Shaping a nanobody against a cyanobacterial STAS/SEC14 protein

The starting design is a 120-residue nanobody modelled against a STAS/SEC14 domain-containing protein from Cyanophyceae.

Starting nanobody: QWQLVESGGGLVQAGGSLRLSCTASGFTFSRYFMAWYRQTAGNEREWVAFILTNGLPAYAKSVKGRFTISRDNAKNTVYLQMNSLKPEDTAVYYCATDPDDGDDDDDDHWGQGTPVTVSS

Target, possibly one domain of the full protein: MIRLLSMDANNVIGVLIKGNVNPKDFELVTNFIRGVEENYEFLRIYVEIEGIEGFSLETIIKEFEFTLSQFHRFEKEAIVIDTKLIESLENMKDLLVAGVKVKCFPFEDRCQARCWILS

Folding the sequences together gives this model.
Amino acid sequence: MIRLLSMDANNVIGVLIKGNVNPKDFELVTNFIRGVEENYEFLRIYVEIEGIEGFSLETIIKEFEFTLSQFHRFEKEAIVIDTKLIESLENMKDLLVAGVKVKCFPFEDRCQARCWILS
Amino acid sequence: QWQLVESGGGLVQAGGSLRLSCTASGFTFSRYFMAWYRQTAGNEREWVAFILTNGLPAYAKSVKGRFTISRDNAKNTVYLQMNSLKPEDTAVYYCATDPDDGDDDDDDHWGQGTPVTVSS
């Protein structure tokens, strides 16, 4: 499941990824980015990844980051994920979009993530 | 238990305007983004517009500048103001929220649709 989240700045795109996803779920994200990208020189992304098994993480990150890579306008990305998956995510840094400042947060630090993505 | 009911569709001349409404019940409307989609016979539903809970809109390229999405959280209602209508805007229009809220395992959260016909 993919859902759009409201953020405290209009150039920040918020996304919740929860449980299983299919390729059509990523169309929601693509459509929204295309719908707003003309309004801003640079965009930022905030993503919460919830309720997934560690064996699914690489597939989800690969598809999400590939979706983002189709756009040239991202400058920062905050990824909020279960604490036990943070090390696994950091080992996938080759999948992250080049030229984007990426930081990972546990769910306990969600407020810090939201502040960081605004800074 | 989630319900979305569209209204305001009809027949209109090209260049005309319509305002669609979608009233929601069975969920906390203010916590969910709302969307409009449209579908012509034999085709998949096409995204038209999103509006986030904070009122930020996004539009498909084909409708940008002609359509305006808005929401009234006090009335649990999302609107689509359609101006400068063209024959290619002819479709059944659906409102939707979180089309893949899979934890409830229901069909996508869609209304029944409201038909719009734009005559040349």
């Amino acid at each position: 499941m993919i859902r759009l989240l409201s953020m405290d700045a209009n150039n920040v795109i918020g996304v919740l990824i929860k449980g299983n996803v299919n390729p059509k779920d990523f169309e929601l994200v693509t459509n929204f980015i295309r719908g707003v990208e003309e309004n801003y020189e640079f965009l930022r992304i905030y993503v919460e990844i919830e309720g997934i098994e560690g064996f699914s993480l690489e597939t989800i990150i690969k598809e999400f980051e590939f979706t983002l890579s189709q756009f040239h306008r991202f400058e920062k990305e905050a990824i909020v994920i279960d604490t036990k998956l943070i090390e696994s995510l950091e080992n996938m840094k080759d999948l992250l979009v080049a030229g984007v400042k990426v930081k990972c947060f546990p769910f306990e630090d969600r407020c810090q993530a939201r502040c960081w993505i605004l800074s | 238990q989630w319900q979305l009911v569209e209204s305001g569709g009809g027949l209109v001349q090209a260049g005309g305007s319509l305002r669609l409404s979608c009233t929601a019940s069975g969920f906390t409307f203010s916590r969910y983004f709302m969307a409009w989609y449209r579908q012509t016979a034999g085709n998949e539903r096409e995204w038209v517009a999103f509006i986030l809970t904070n009122g930020l809109p996004a539009y498909a390229k084909s409708v940008k500048g002609r359509f305006t999405i808005s929401r009234d959280n006090a009335k649990n209602t999302v609107y689509l103001q359609m101006n400068s209508l063209k024959p290619e805007d002819t479709a059944v229009y659906y409102c939707a929220t979180d089309p893949d809220d899979g934890d409830d395992d229901d069909d996508d959260h869609w209304g029944q649709g409201t038909p719009v016909t734009v005559s040349s």

Residues are numbered sequentially along each chain, without an antibody scheme. Every structure and outcome here comes from a computer model's assessment of the interface, and none has been confirmed by experiment.

The nanobody lies across the target's first strand, the loop after it and a neighbouring helix. Binder Phe33, Phe50 and Leu52 cover a hydrophobic patch made of target Leu4, Leu28 and Phe32, while binder Tyr32, Phe33 and Asp98 gather around target Arg3. In CDR2, Thr53 and Asn54 hydrogen-bond to target Ser6. From the framework, Trp47 rests on target Asn31 and Lys64 forms a salt bridge with target Glu38. Each variant makes one or more swaps in the parent, the best nanobody so far.

Asp98 in CDR3 lies against target Arg3. What happens when Asp98→Phe trades its charge for an aromatic ring?

Prediction: Computed binding goes up sharply, and this variant becomes the parent. Phe98 contacts target Arg3 and Leu28, and both it and binder Pro99 gain backbone hydrogen bonds to that arginine. The ring probably extends the hydrophobic contact and settles CDR3 against the strand.

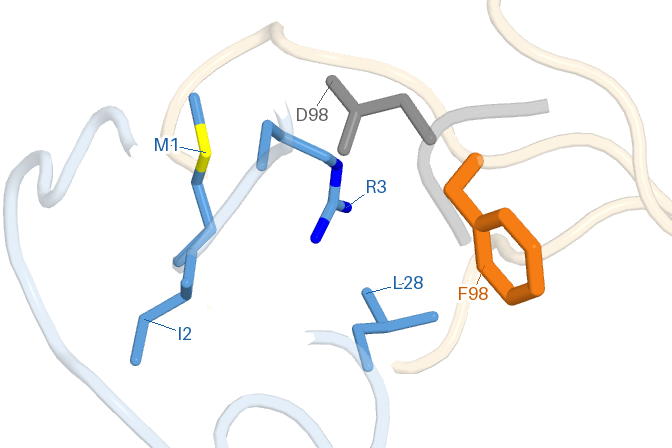
Asp98→Phe, with the old side chain in gray, the new one in orange, and target Met1, Ile2, Arg3 and Leu28 in blue. Throughout, dashed lines are the polar contacts of just the one model drawn; only those that persist from model to model count as bonds in the text.

Ala58 in CDR2 sits against Phe32 and Gly35 of the target helix. How does the larger side chain of Ala58→Val fare?

Prediction: Predicted affinity falls. Valine also reaches target Val36, but binder Phe33 loses target Arg3. A branched residue this close to the helix may nudge the nanobody out of position.

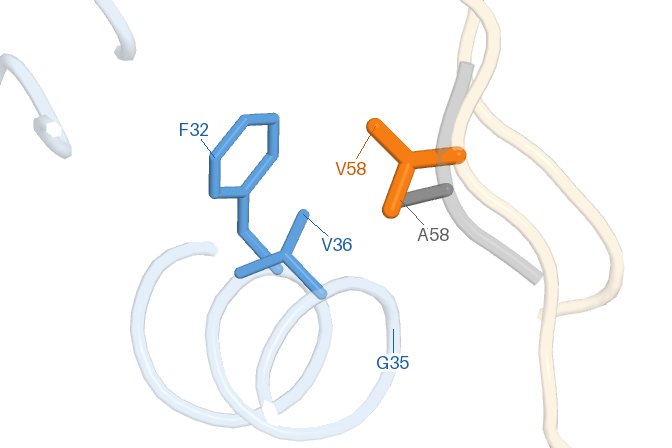
Ala58→Val beside target Phe32, Gly35 and Val36.

Asp100 in CDR3 rests on target Arg3. What does the neutral swap Asp100→Gln do?

Prediction: Computed binding is about the same, so the parent stays. Gln100 only grazes target Met1, while binder Asp101 gains a salt bridge with target Lys18, perhaps offsetting the loss.

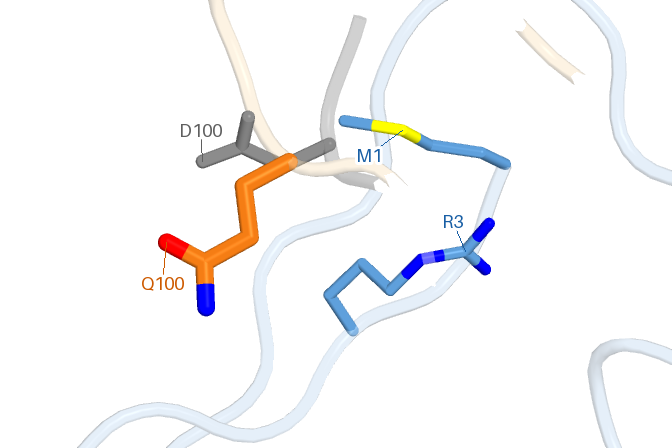
Asp100→Gln with target Met1 and Arg3.

Binder Phe98 lies on target Arg3 and Leu28. What follows when Phe98→Tyr adds a hydroxyl?

Prediction: The variant is a far poorer predicted binder and cannot be placed reliably on the target. One possibility is that the hydroxyl finds neither room nor a polar partner near the leucine.

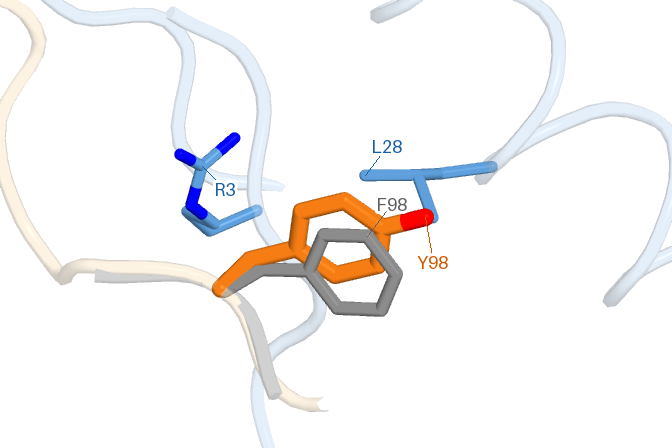
Phe98→Tyr laid onto the parent's pose, with target Arg3 and Leu28.

Leu52 in CDR2 contacts target Leu4 and Phe32. Does the shape change of Leu52→Ile matter?

Prediction: Predicted affinity falls steeply, and the pose becomes uncertain. The two residues match in size and are both hydrophobic, so branching next to the backbone is the likely problem.

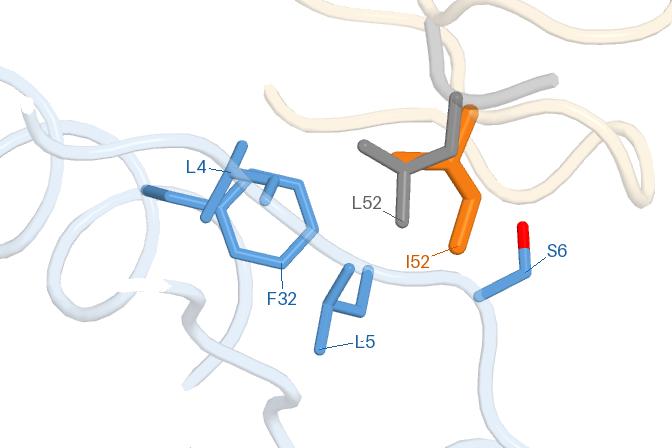
Leu52→Ile near target Leu4, Leu5, Ser6 and Phe32.

Binder Thr53 hydrogen-bonds to target Ser6, and binder Phe98 spans target Arg3 and Leu28. What comes of pairing Thr53→Val with Phe98→Leu?

Prediction: Computed binding goes down a long way, with no dependable placement. One swap removes a hydroxyl and the other a flat ring, and either or both could be responsible.

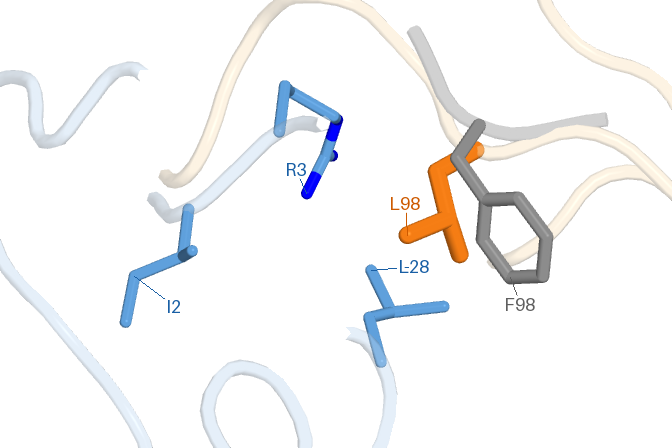
Phe98→Leu laid onto the parent's pose, with target Ile2, Arg3 and Leu28.

Binder Asn54 lies against target Ser6 and makes a backbone hydrogen bond to it, whereas Asp106 in CDR3 has no lasting contact. How do Asn54→Ser and Asp106→Gly fare together?

Prediction: They make a much poorer predicted binder, whose position is unresolved. Serine may be too short for the target loop, or glycine may loosen CDR3, but the effects cannot be separated.

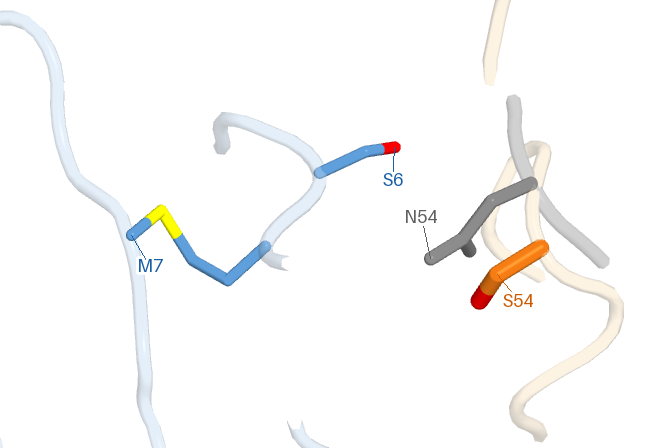
Asn54→Ser beside target Ser6 and Met7.

Gly102 in CDR3 just brushes target Lys18. What if Gly102→Gln gives it a side chain?

Prediction: Predicted affinity holds about level, and the swap is not kept. Gln102 finds no regular partner. Binder Asp101 forms a salt bridge with target Lys18, to no evident benefit.

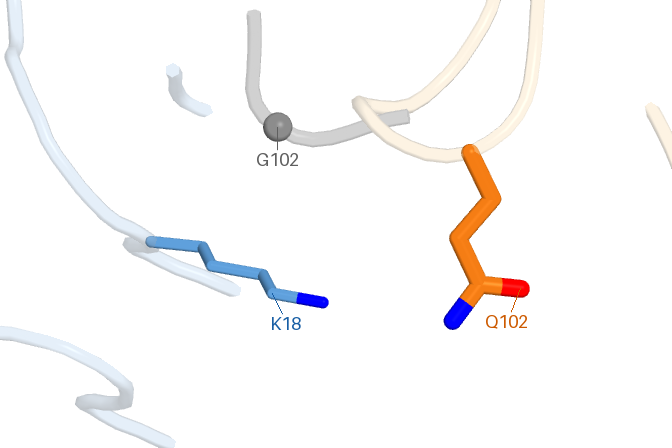
Gly102→Gln near target Lys18, with the parent laid onto the variant's pose.

Leu56 in CDR2 touches Asn10 in the target loop. What does a ring do here, in Leu56→Phe?

Prediction: Predicted affinity rises, making this the new parent. Phe56 keeps target Asn10 and adds Phe32 and Val36 on the helix. That extra hydrophobic contact seems to outweigh the loss of the salt bridge from binder Lys64 to target Glu38.

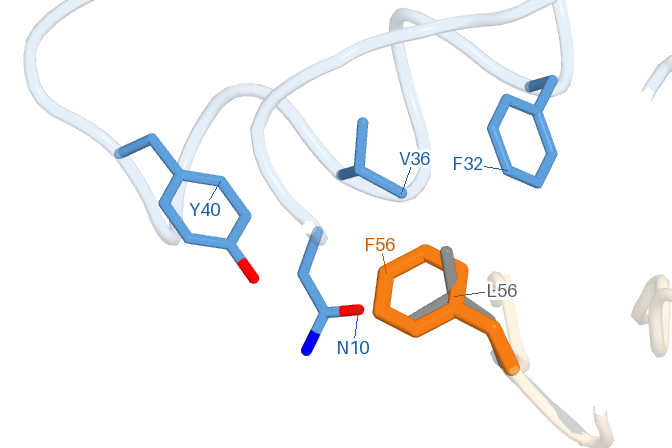
Leu56→Phe with target Asn10, Phe32, Val36 and Tyr40.

Phe50 in CDR2 now contacts target Leu4, Leu28, Asn31 and Phe32. How does the patch respond to Phe50→Trp?

Prediction: Computed binding goes down heavily, and no trustworthy pose emerges. Phenylalanine probably fills this central space already, leaving no room for a second ring.

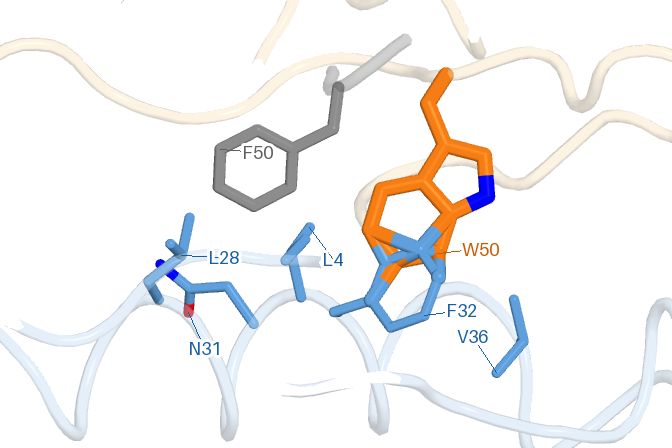
Phe50→Trp among target Leu4, Leu28, Asn31, Phe32 and Val36.

In this parent, binder Asn54 hydrogen-bonds to the backbone of target Met7 as well as holding Ser6. What is the effect of Asn54→Phe?

Prediction: The result is a far poorer predicted binder with no settled position. A phenyl ring cannot replace the amide's hydrogen bond, and its bulk may also crowd the loop.

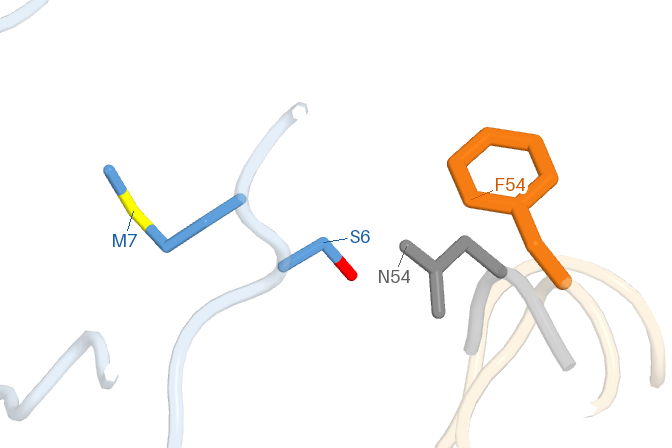
Asn54→Phe beside target Ser6 and Met7.

Binder Gly102 now makes glancing contact with target Met1. What about the small polar swap Gly102→Ser?

Prediction: Computed binding hardly moves, and the parent stands. Ser102 has no consistent contact, and binder Lys64 loses a hydrogen bond to the backbone of target Gly35. Like glutamine, serine here probably faces solvent.

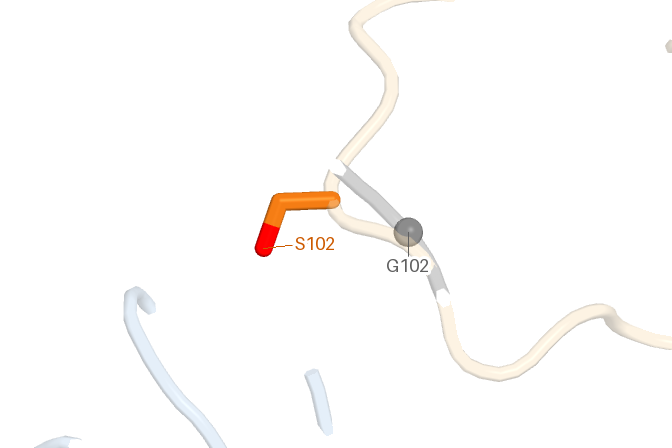
Gly102→Ser, with no target residue close enough to draw.

Pro57 in CDR2 only skims target Val36. What does Pro57→Ala change?

Prediction: Predicted affinity falls greatly. Ala57 has no lasting contact, and the losses spread: binder Trp47 leaves target Gly35, binder Asn54 loses its backbone hydrogen bond to target Ser6, and binder Asp100 leaves target Met1. Proline's rigidity probably holds CDR2 in shape for its neighbours.

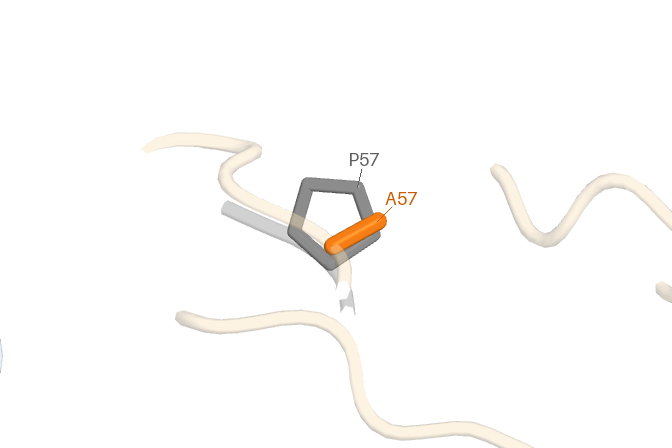
Pro57→Ala, with no target residue within drawing range.

Nearby, binder Tyr59 lightly touches target Gly35. How does Tyr59→His turn out?

Prediction: Computed binding is essentially unchanged, so tyrosine stays. Histidine makes the same faint contact, suggesting that this side chain contributes little to the interface.

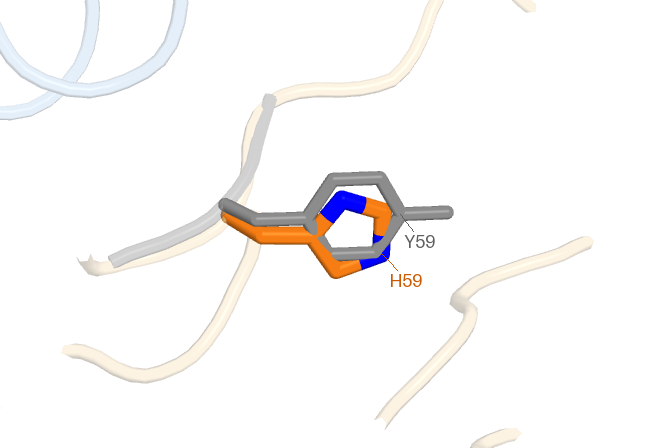
Tyr59→His, with no target residue near enough to show.

Binder Thr53 hydrogen-bonds to target Ser6 through both backbone and side chain, and binder Phe56 covers target Asn10, Phe32 and Val36. What if both grow, through Thr53→Leu and Phe56→Trp?

Prediction: Computed binding goes down. Trp56 adds target Asn11, Val12, Ile13 and Tyr40, and binder Lys64 regains its salt bridge, but Leu53 touches target Ser6 without hydrogen bonds. Binder Phe50 and Leu52 lose target Leu4, binder Phe33 loses target Arg3, and binder Asp105 nears the like-charged target Asp25. Contact at the rim seems to come at the centre's expense, though neither swap can be blamed alone.

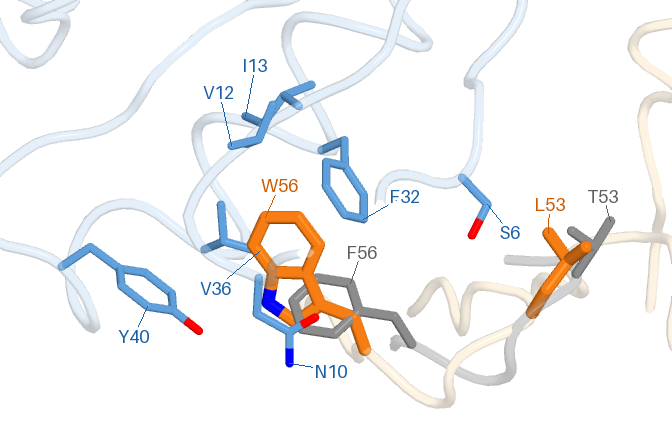
Phe56→Trp and Thr53→Leu with target Ser6, Asn10, Val12, Ile13, Phe32, Val36 and Tyr40.

Pro99 in CDR3 makes a backbone hydrogen bond to target Arg3. Where does Pro99→Tyr lead?

Prediction: It gives a poorer predicted binder. Tyr99 has no stable contact, and target Arg3 also loses binder Phe98 and a salt bridge with binder Asp108. This proline likely sets the turn that presents CDR3 to the arginine.

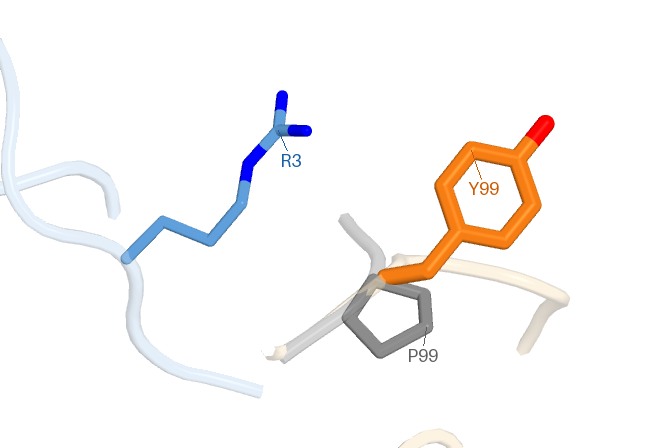
Pro99→Tyr near target Arg3.

Binder Asn54 engages target Ser6 and Met7. What happens when Asn54→Gln keeps the amide but moves it one carbon further out?

Prediction: Predicted affinity falls sharply, and the complex cannot be modelled with confidence. Taken with the serine and phenylalanine variants, this suggests that the loop needs an amide at just asparagine's reach.

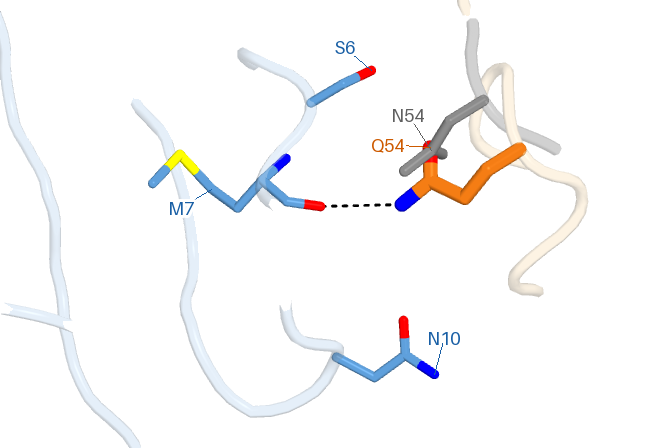
Asn54→Gln with target Ser6, Met7 and Asn10.

Binder Phe98 still bridges target Arg3 and Leu28. How does the smaller, more polar ring of Phe98→His compare?

Prediction: Computed binding goes down by a wide margin. His98 merely grazes target Arg3, which also loses its bonds to binder Pro99 and Asp108, although binder Phe33 picks up target Leu28. Alongside the tyrosine result, this points to a need for a wholly nonpolar ring.

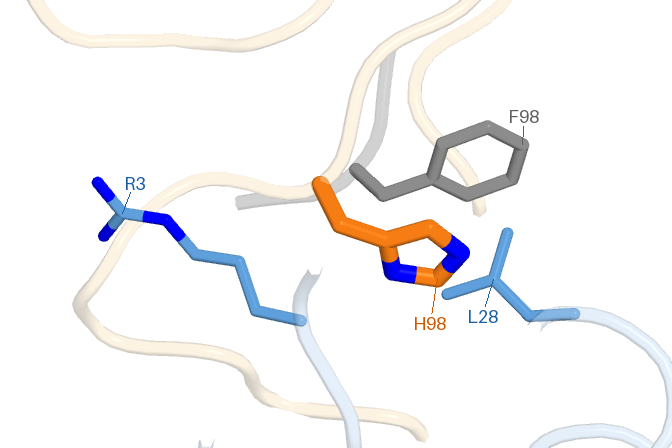
Phe98→His with target Arg3 and Leu28.

Phe33 in CDR1 rests on target Arg3 and Leu4, and binder Phe56 on target Asn10, Phe32 and Val36. What results from Phe33→Met together with Phe56→Leu?

Prediction: This is a better predicted binder and becomes the parent. Met33 only brushes target Leu4, and Leu56 keeps target Asn10 and Phe32. Binder Lys64 regains its salt bridge with target Glu38, and binder Gly102 gains a backbone hydrogen bond to target Lys18. Meanwhile binder Asn54 and Phe98 lose their backbone hydrogen bonds, and binder Trp47 leaves target Gly35. Because position 56 simply reverts, Met33 is the sole difference from the earlier, lower-ranked Asp98→Phe parent, which points to methionine as the useful swap. Its flexibility may let the neighbours settle, but the contacts do not clearly explain the gain.

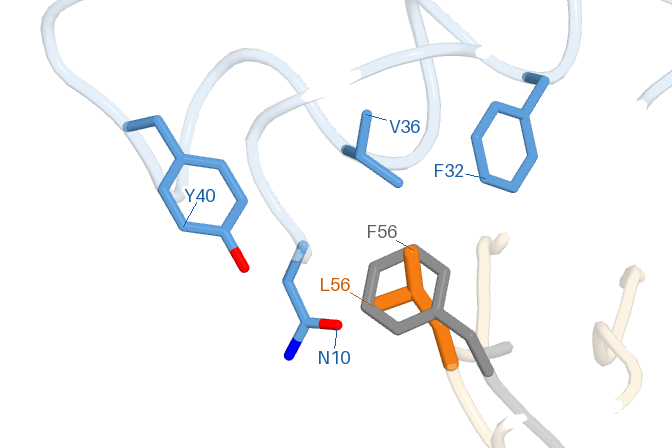
Phe56→Leu with target Asn10, Phe32, Val36 and Tyr40.

The best design overall carries Phe33→Met and Asp98→Phe. It is a far better predicted binder than the start, and its interface is modelled with confidence.

Final nanobody: QWQLVESGGGLVQAGGSLRLSCTASGFTFSRYMMAWYRQTAGNEREWVAFILTNGLPAYAKSVKGRFTISRDNAKNTVYLQMNSLKPEDTAVYYCATFPDDGDDDDDDHWGQGTPVTVSS

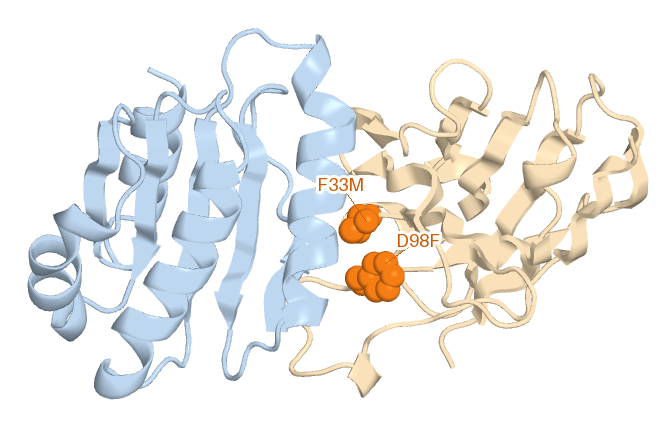
The whole final complex, with the target pale blue, the binder pale orange and the side chains that differ from the start as orange spheres.

Against this target, the predictions favor a closely fitted hydrophobic centre, with binder Phe50, Leu52 and Phe98 covering target Leu4, Leu28, Phe32 and the side of Arg3. Around it they favor a small alanine at binder position 58, methionine at 33, and a hydrophobic residue at 56, where phenylalanine helps alongside Phe33 but is untested with Met33. The target's Ser6 and Met7 are best met by the short polar side chains of binder Thr53 and Asn54, and binder Pro57 and Pro99 appear to hold their loops in shape. Salt bridges line the edge of the final model: binder Asp105 and Asp108 pair with target Arg3, binder Asp103 with target Lys18, binder Glu44 with target Lys24, and binder Lys64 with target Glu38.

In the binder, the predictions argue against extra bulk at 50 or 58, altered branching at 52, a polar ring at 98, and replacing Asn54 or either proline. The swaps tried at 59, 100 and 102 make little difference, and a wider footprint is not favored when the central contacts slip.